# Nanobody designs against a DUF3244 domain-containing protein

Target, a DUF3244 domain-containing protein: MKEVSLPAAIVHLSVVLPRFSEVGSYNVNVSKDKTGSQIIATGAGNAVERDGGKVSVNVMLDLRAAKPGAYFLATVRGTDNGTYYYPLKIN

Starting nanobody (VHH), numbered sequentially: QVQLQESGGGLVQAGGSLRLSCAASGRTDSLHSTAWFRQTPGKEREFVAAIIPDAEILLYADSVKGRLTISRGNAKNTVSLQMNVLKPDDTAVYYCAAKSSADSRTYQYWGQGTQVTVSS

The structures and binding effects described here, however plausible, are computed predictions and have not been measured.

## 1. D29->S

Nanobody D29, in CDR1, has no stable contact with the target. Binding with D29->S is predicted to hold. Serine makes no contact either, so the charge here seems to matter little. The starting design remains the current lead.

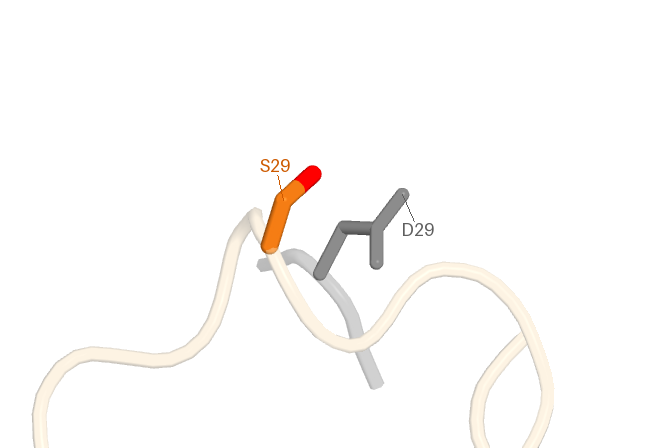
Close-up of D29->S, with the old side chain gray and the new one orange; target residues, blue in these close-ups, are too distant to be drawn here. Dashes in these pictures mark polar contacts in a single prediction; a bond that most other predictions lack is treated as absent in the text.

## 2. A102->P

In CDR3, A102 rests against target E3 and hydrogen-bonds through its backbone to target S5 and N91. When A102->P is introduced into the current lead, predicted binding is greatly weakened. The complex can no longer be modelled reliably. Proline lacks an amide hydrogen and restricts the backbone, which may disrupt those bonds. Alanine is retained.

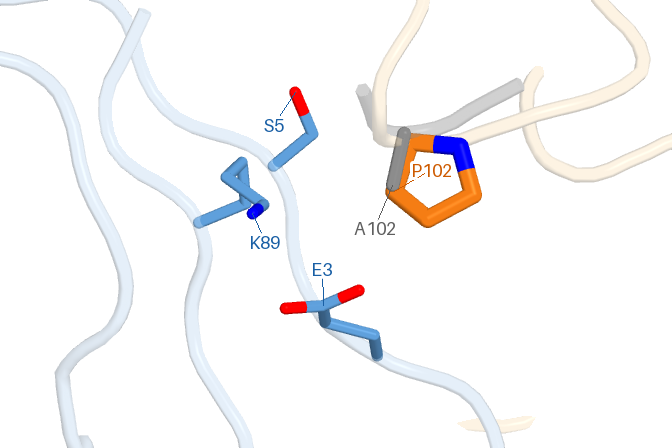
A102->P with target E3, S5 and K89.

## 3. K99->Q

K99, also in CDR3, forms a hydrogen bond with target S5. The K99->Q substitution sharply reduces predicted affinity, and no dependable binding mode emerges. Glutamine can also donate hydrogen bonds, so the reach or positive charge of lysine may be what matters. The mutation is dropped.

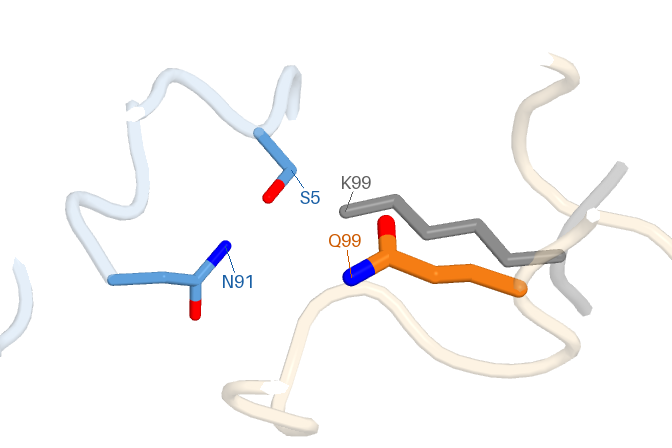
K99->Q with target S5 and N91.

## 4. K99->P

This design places proline at the same CDR3 position, where lysine bonds to target S5. Binding with K99->P is predicted to worsen greatly, and the nanobody's placement is again uncertain. Like glutamine, proline is shorter and uncharged, and it may also distort the loop. K99 stays.

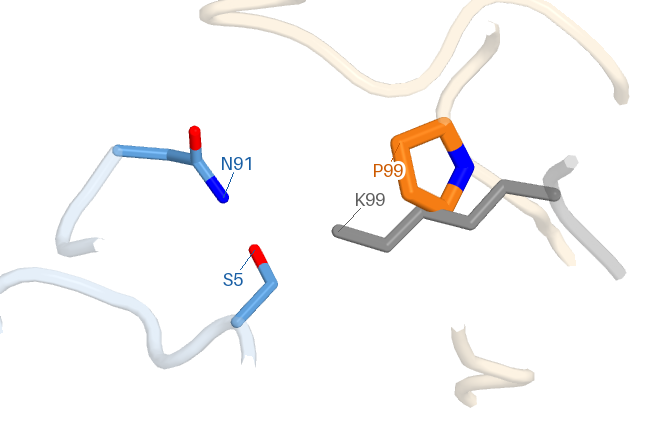
K99->P with target S5 and N91.

## 5. L58->V

L58, in CDR2, lies against S14 of a target strand and shares a main-chain hydrogen bond with it. When L58->V is introduced into the current lead, predicted binding is improved. Valine preserves both interactions. Elsewhere, nanobody D62 gains contact with target I10, while nanobody L59 loses contact with target V11. The β-branched valine favors an extended backbone and may steady the pairing with the target strand. This design becomes the current lead.

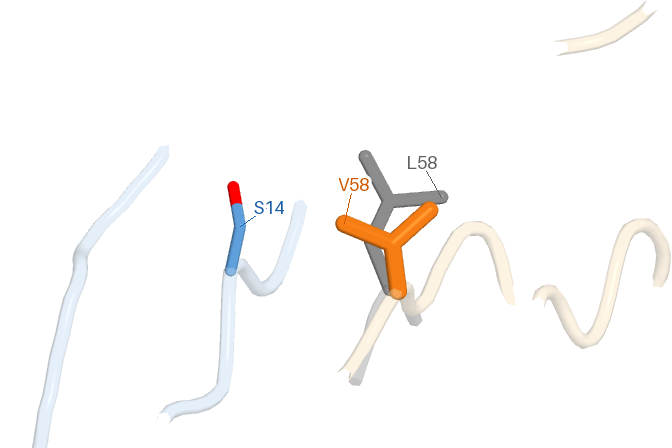
L58->V with target S14.

## 6. D103->N

In CDR3, D103 sits against target K89 and forms a salt bridge with it. The D103->N substitution strongly reduces predicted affinity, leaving no trustworthy model of the complex. Asparagine keeps the shape of aspartate without its charge, but this result alone cannot show that the salt bridge is required, and the cause remains unclear. D103 is kept.

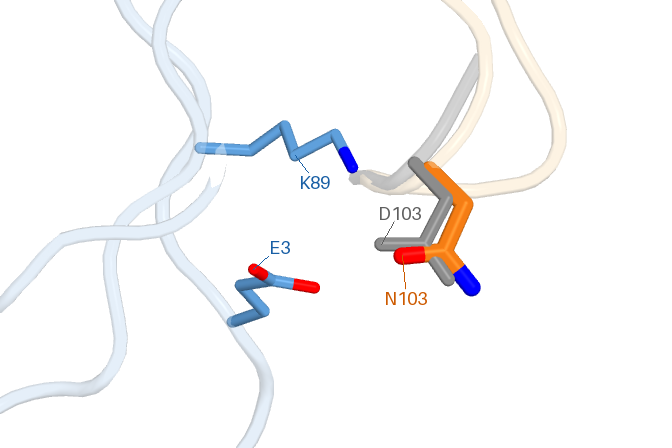
D103->N with target E3 and K89.

## 7. L59->D

L59, in CDR2, covers target L6, P7 and L13. Binding with L59->D is expected to worsen severely, and no bound arrangement is well supported. A carboxylate against this nonpolar patch would probably shed water without finding a compensating partner. The current lead is unchanged.

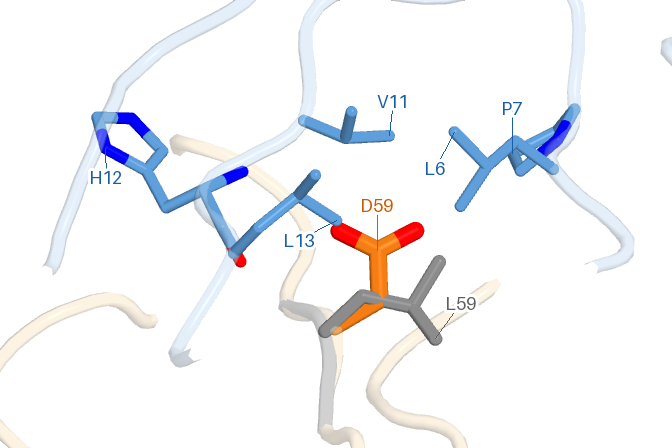
L59->D, laid onto the earlier design's pose, with target L6, P7, V11, H12 and L13.

## 8. T34->I

T34, in CDR1, makes no persistent contact with the target. When T34->I is introduced into the current lead, predicted binding is greatly improved. Isoleucine does not engage the target either, although nanobody I57 gains packing against target Y86. The effect is probably indirect: a more hydrophobic side chain may pack better within the nanobody and support the binding loops. The current lead now carries L58->V and T34->I.

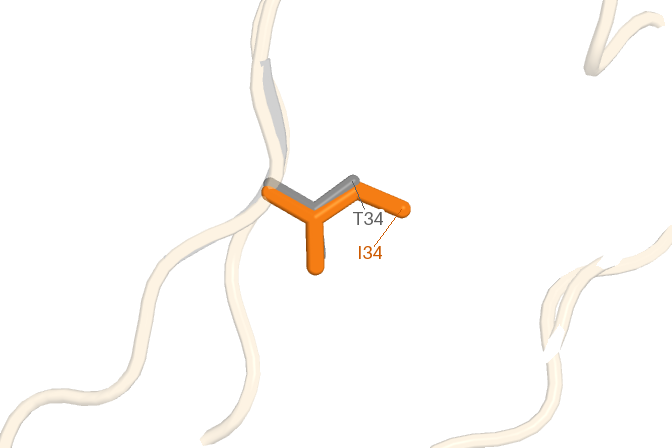
T34->I, with no target residue near enough to be drawn.

## 9. P53->F

P53 lies in CDR2 and has no lasting target contact. The P53->F substitution enhances predicted affinity. Phenylalanine adds no contact, so the interface offers no direct explanation. Removing the proline ring may let CDR2 settle more favorably, or the aromatic group may support the loop. P53->F joins L58->V and T34->I in the current lead.

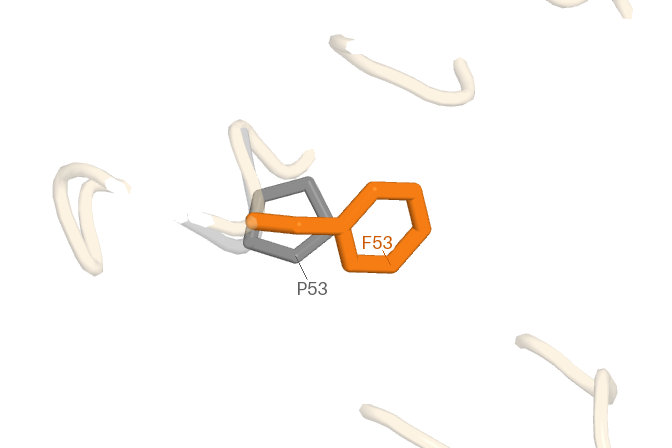
P53->F, with no target residue close enough to show.

## 10. S30->G

S30, in CDR1, does not consistently touch the target. Binding with S30->G is predicted to hold. Glycine likewise makes no contact, suggesting that the hydroxyl is dispensable and some extra flexibility is tolerated. The current lead keeps S30.

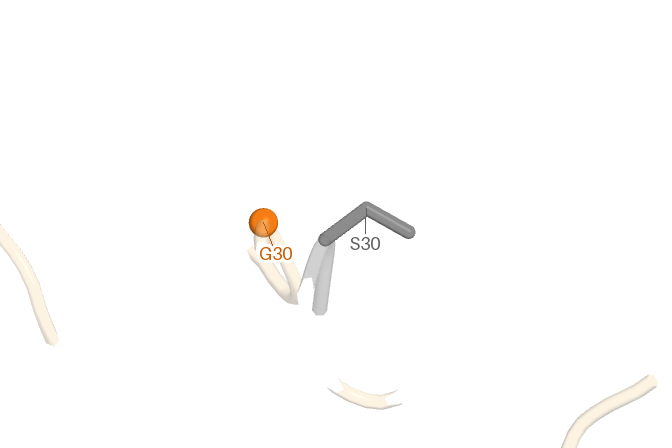
S30->G, with no target residue in drawing range.

## 11. D103->S

In the current lead, D103 of CDR3 forms a salt bridge with target K89 but also lies near the similarly charged target E3. When D103->S is introduced, predicted binding is left essentially unchanged. Serine hydrogen-bonds to K89, and relief of the repulsion from E3 may offset the lost salt bridge. A negative charge is therefore not essential in this background. The contacts do not explain why asparagine fared so poorly, though it was tested in an earlier lead. Serine is not adopted.

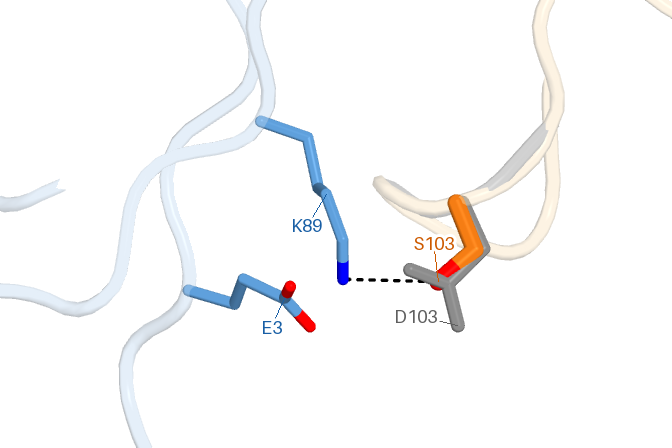
D103->S with target E3 and K89.

## 12. D29->S

The mutation of design 1 is repeated in the current lead, where CDR1 residue D29 still has no stable target contact. The D29->S substitution is neutral with respect to predicted affinity. Serine again stays clear of the target, which likely accounts for the tolerance in both backgrounds. D29 is retained.

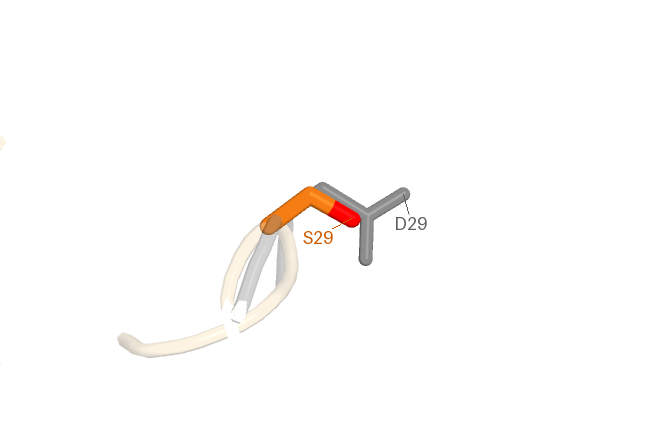
D29->S, with no target residue close enough to appear.

## 13. S104->A

S104, in CDR3, only grazes target N91. Binding with S104->A is expected to hold. Alanine keeps the same marginal contact, so the hydroxyl appears to contribute little. The mutation is not carried forward.

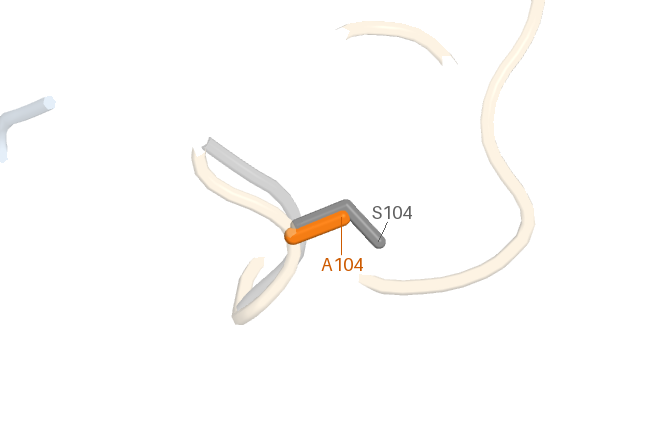
S104->A, with no target residue near enough to be drawn.

## 14. H32->Y

H32, in CDR1, hydrogen-bonds to the backbone of target E3. When H32->Y is introduced into the current lead, predicted binding is greatly weakened. Yet tyrosine forms hydrogen bonds to the backbone of target E3 and S5 and packs against both, so the contacts do not explain the loss. The larger ring may crowd a site that nanobody CDR3 also occupies. H32 stays.

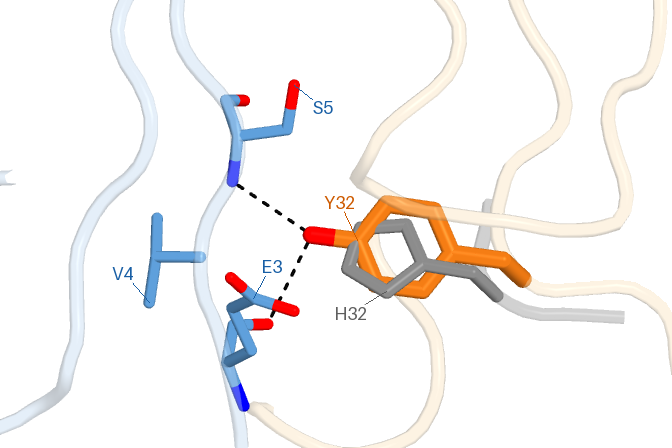
H32->Y with target E3, V4 and S5.

## 15. D103->F

This design puts an aromatic ring in place of CDR3 residue D103, which pairs with target K89 and sits near target E3. The D103->F substitution reduces predicted affinity. Phenylalanine leans against E3 and loses the interaction with K89. Aspartate and serine both make a polar bond to that lysine, which may be what the site favors, although the asparagine result suggests that polarity alone is insufficient. The current lead stands.

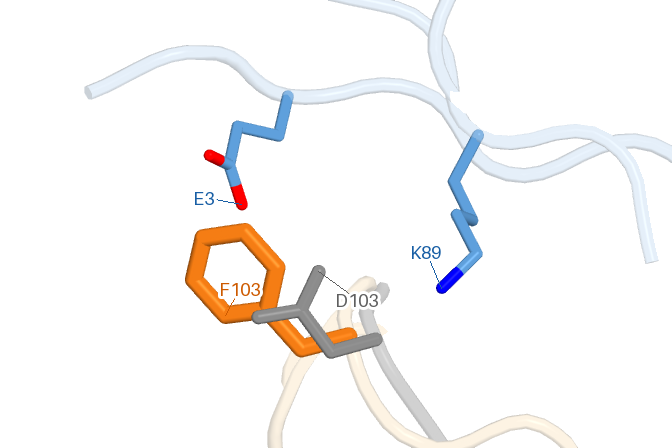
D103->F with target E3 and K89.

## 16. E56->F

E56, in CDR2, lies against target V16, shares a main-chain hydrogen bond with it and forms a salt bridge with target K54. Binding with E56->F is predicted to worsen markedly, and the position of the nanobody becomes uncertain. Phenylalanine cannot supply the salt bridge, and its bulk may disturb the strand pairing. E56 is kept.

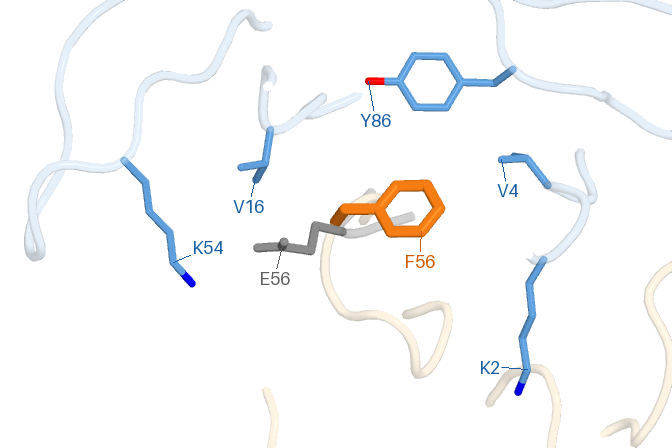
E56->F with target K2, V4, V16, K54 and Y86.

## 17. L59->F

In the current lead, L59 of CDR2 contacts target L6 and L13. When L59->F is introduced, predicted binding is left essentially unchanged. Phenylalanine keeps these contacts and also reaches target P7 and V11, while nanobody I57 gains contact with target L13. Together with the aspartate result, this suggests that the patch needs a hydrophobic partner but does not reward wider coverage. Leucine remains.

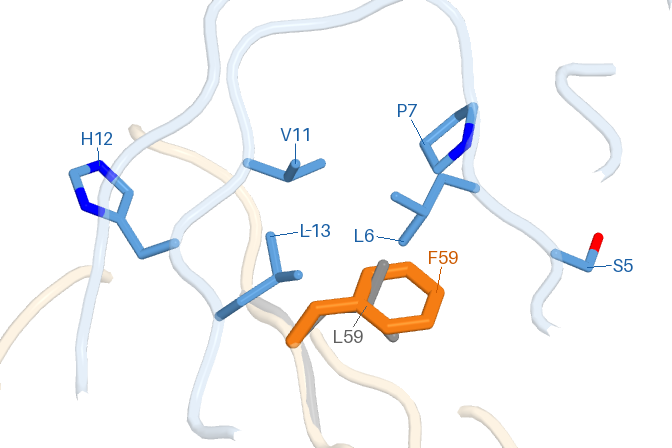
L59->F with target S5, L6, P7, V11, H12 and L13.

## 18. I52->A

I52, in CDR2, makes a hydrophobic contact with target V4. The I52->A substitution greatly reduces predicted affinity, and no reliable complex is obtained. A methyl group is probably too short to reach V4 and may leave a gap beneath the loop. The mutation is discarded.

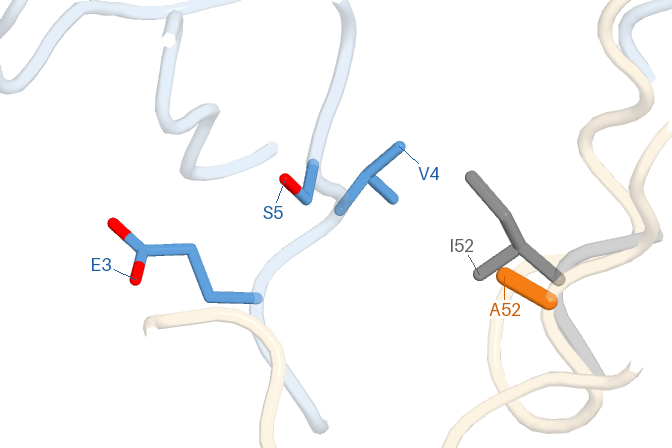
I52->A with target E3, V4 and S5.

## 19. A55->V

A55, in CDR2, nestles against target K2 and Y86. Binding with A55->V is predicted to worsen greatly. Valine keeps both contacts, nanobody D54 gains contact with target K2, and nanobody A102 gains a backbone hydrogen bond to target N91. However, nanobody L59 loses contact with target L13. The branched side chain may shift CDR2 away from the hydrophobic patch, though these changes do not clearly account for so large a loss. A55 is retained.

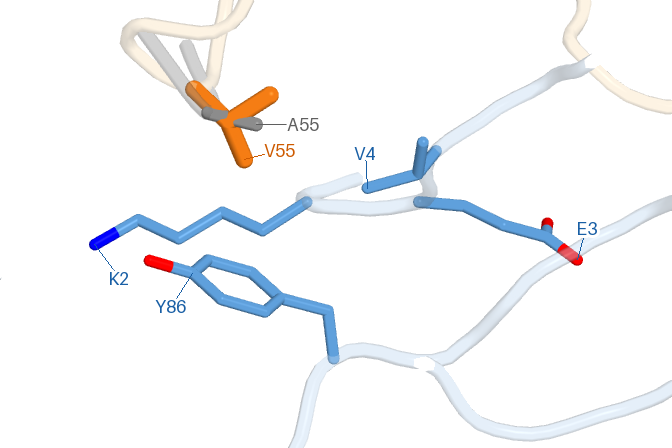
A55->V with target K2, E3, V4 and Y86.

## Final design and what the predictions favor

The best overall is design 9, which carries T34->I, P53->F and L58->V. It is predicted to bind far better than the starting nanobody, and its interface is modelled with confidence.

Final sequence: QVQLQESGGGLVQAGGSLRLSCAASGRTDSLHSIAWFRQTPGKEREFVAAIIFDAEIVLYADSVKGRLTISRGNAKNTVSLQMNVLKPDDTAVYYCAAKSSADSRTYQYWGQGTQVTVSS

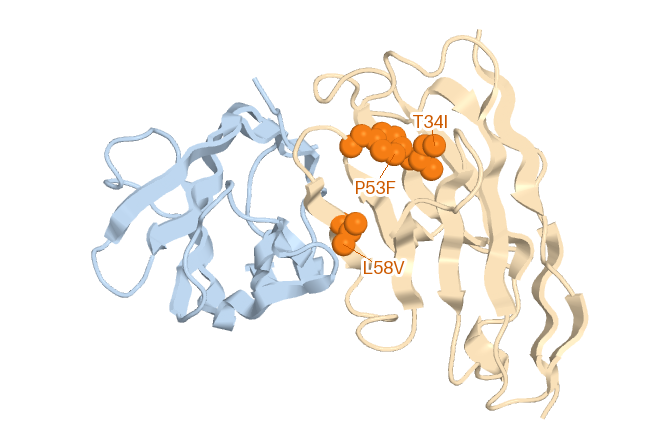
The final complex, with the target pale blue, the nanobody pale orange and side chains that differ from the start as orange spheres.

The predictions favor a binder that pairs with the target's strand. Nanobody E56, V58 and Y60 form main-chain hydrogen bonds with target V16, S14 and H12, respectively. Valine is preferred to leucine at 58, and glutamate at 56 adds a salt bridge to target K54. Framework residues D62 and K65 extend the interface around target I10 and H12, but are untested.

Beside this strand, the target favors hydrophobic side chains: nanobody I52 against target V4, I57 against target V4 and V15, and leucine or phenylalanine at 59 against target L6 and L13. Small alanines suit nanobody position 55, by target K2 and Y86, and position 102, by target E3. The preferred polar contacts are nanobody H32 to the target E3 backbone, K99 to target S5, and aspartate or serine at 103 to target K89.

Two of the three predicted gains come from hydrophobic nanobody residues without stable target contacts, I34 and F53, which probably support the loops. The mutations tried at 29, 30 and 104 make little difference. The predictions argue against adding bulk at nanobody positions 32 and 55, trimming I52, replacing E56 or K99, and placing negative charge at 59, proline at 102, or asparagine or phenylalanine at 103. Extra contacts alone do not imply better predicted binding.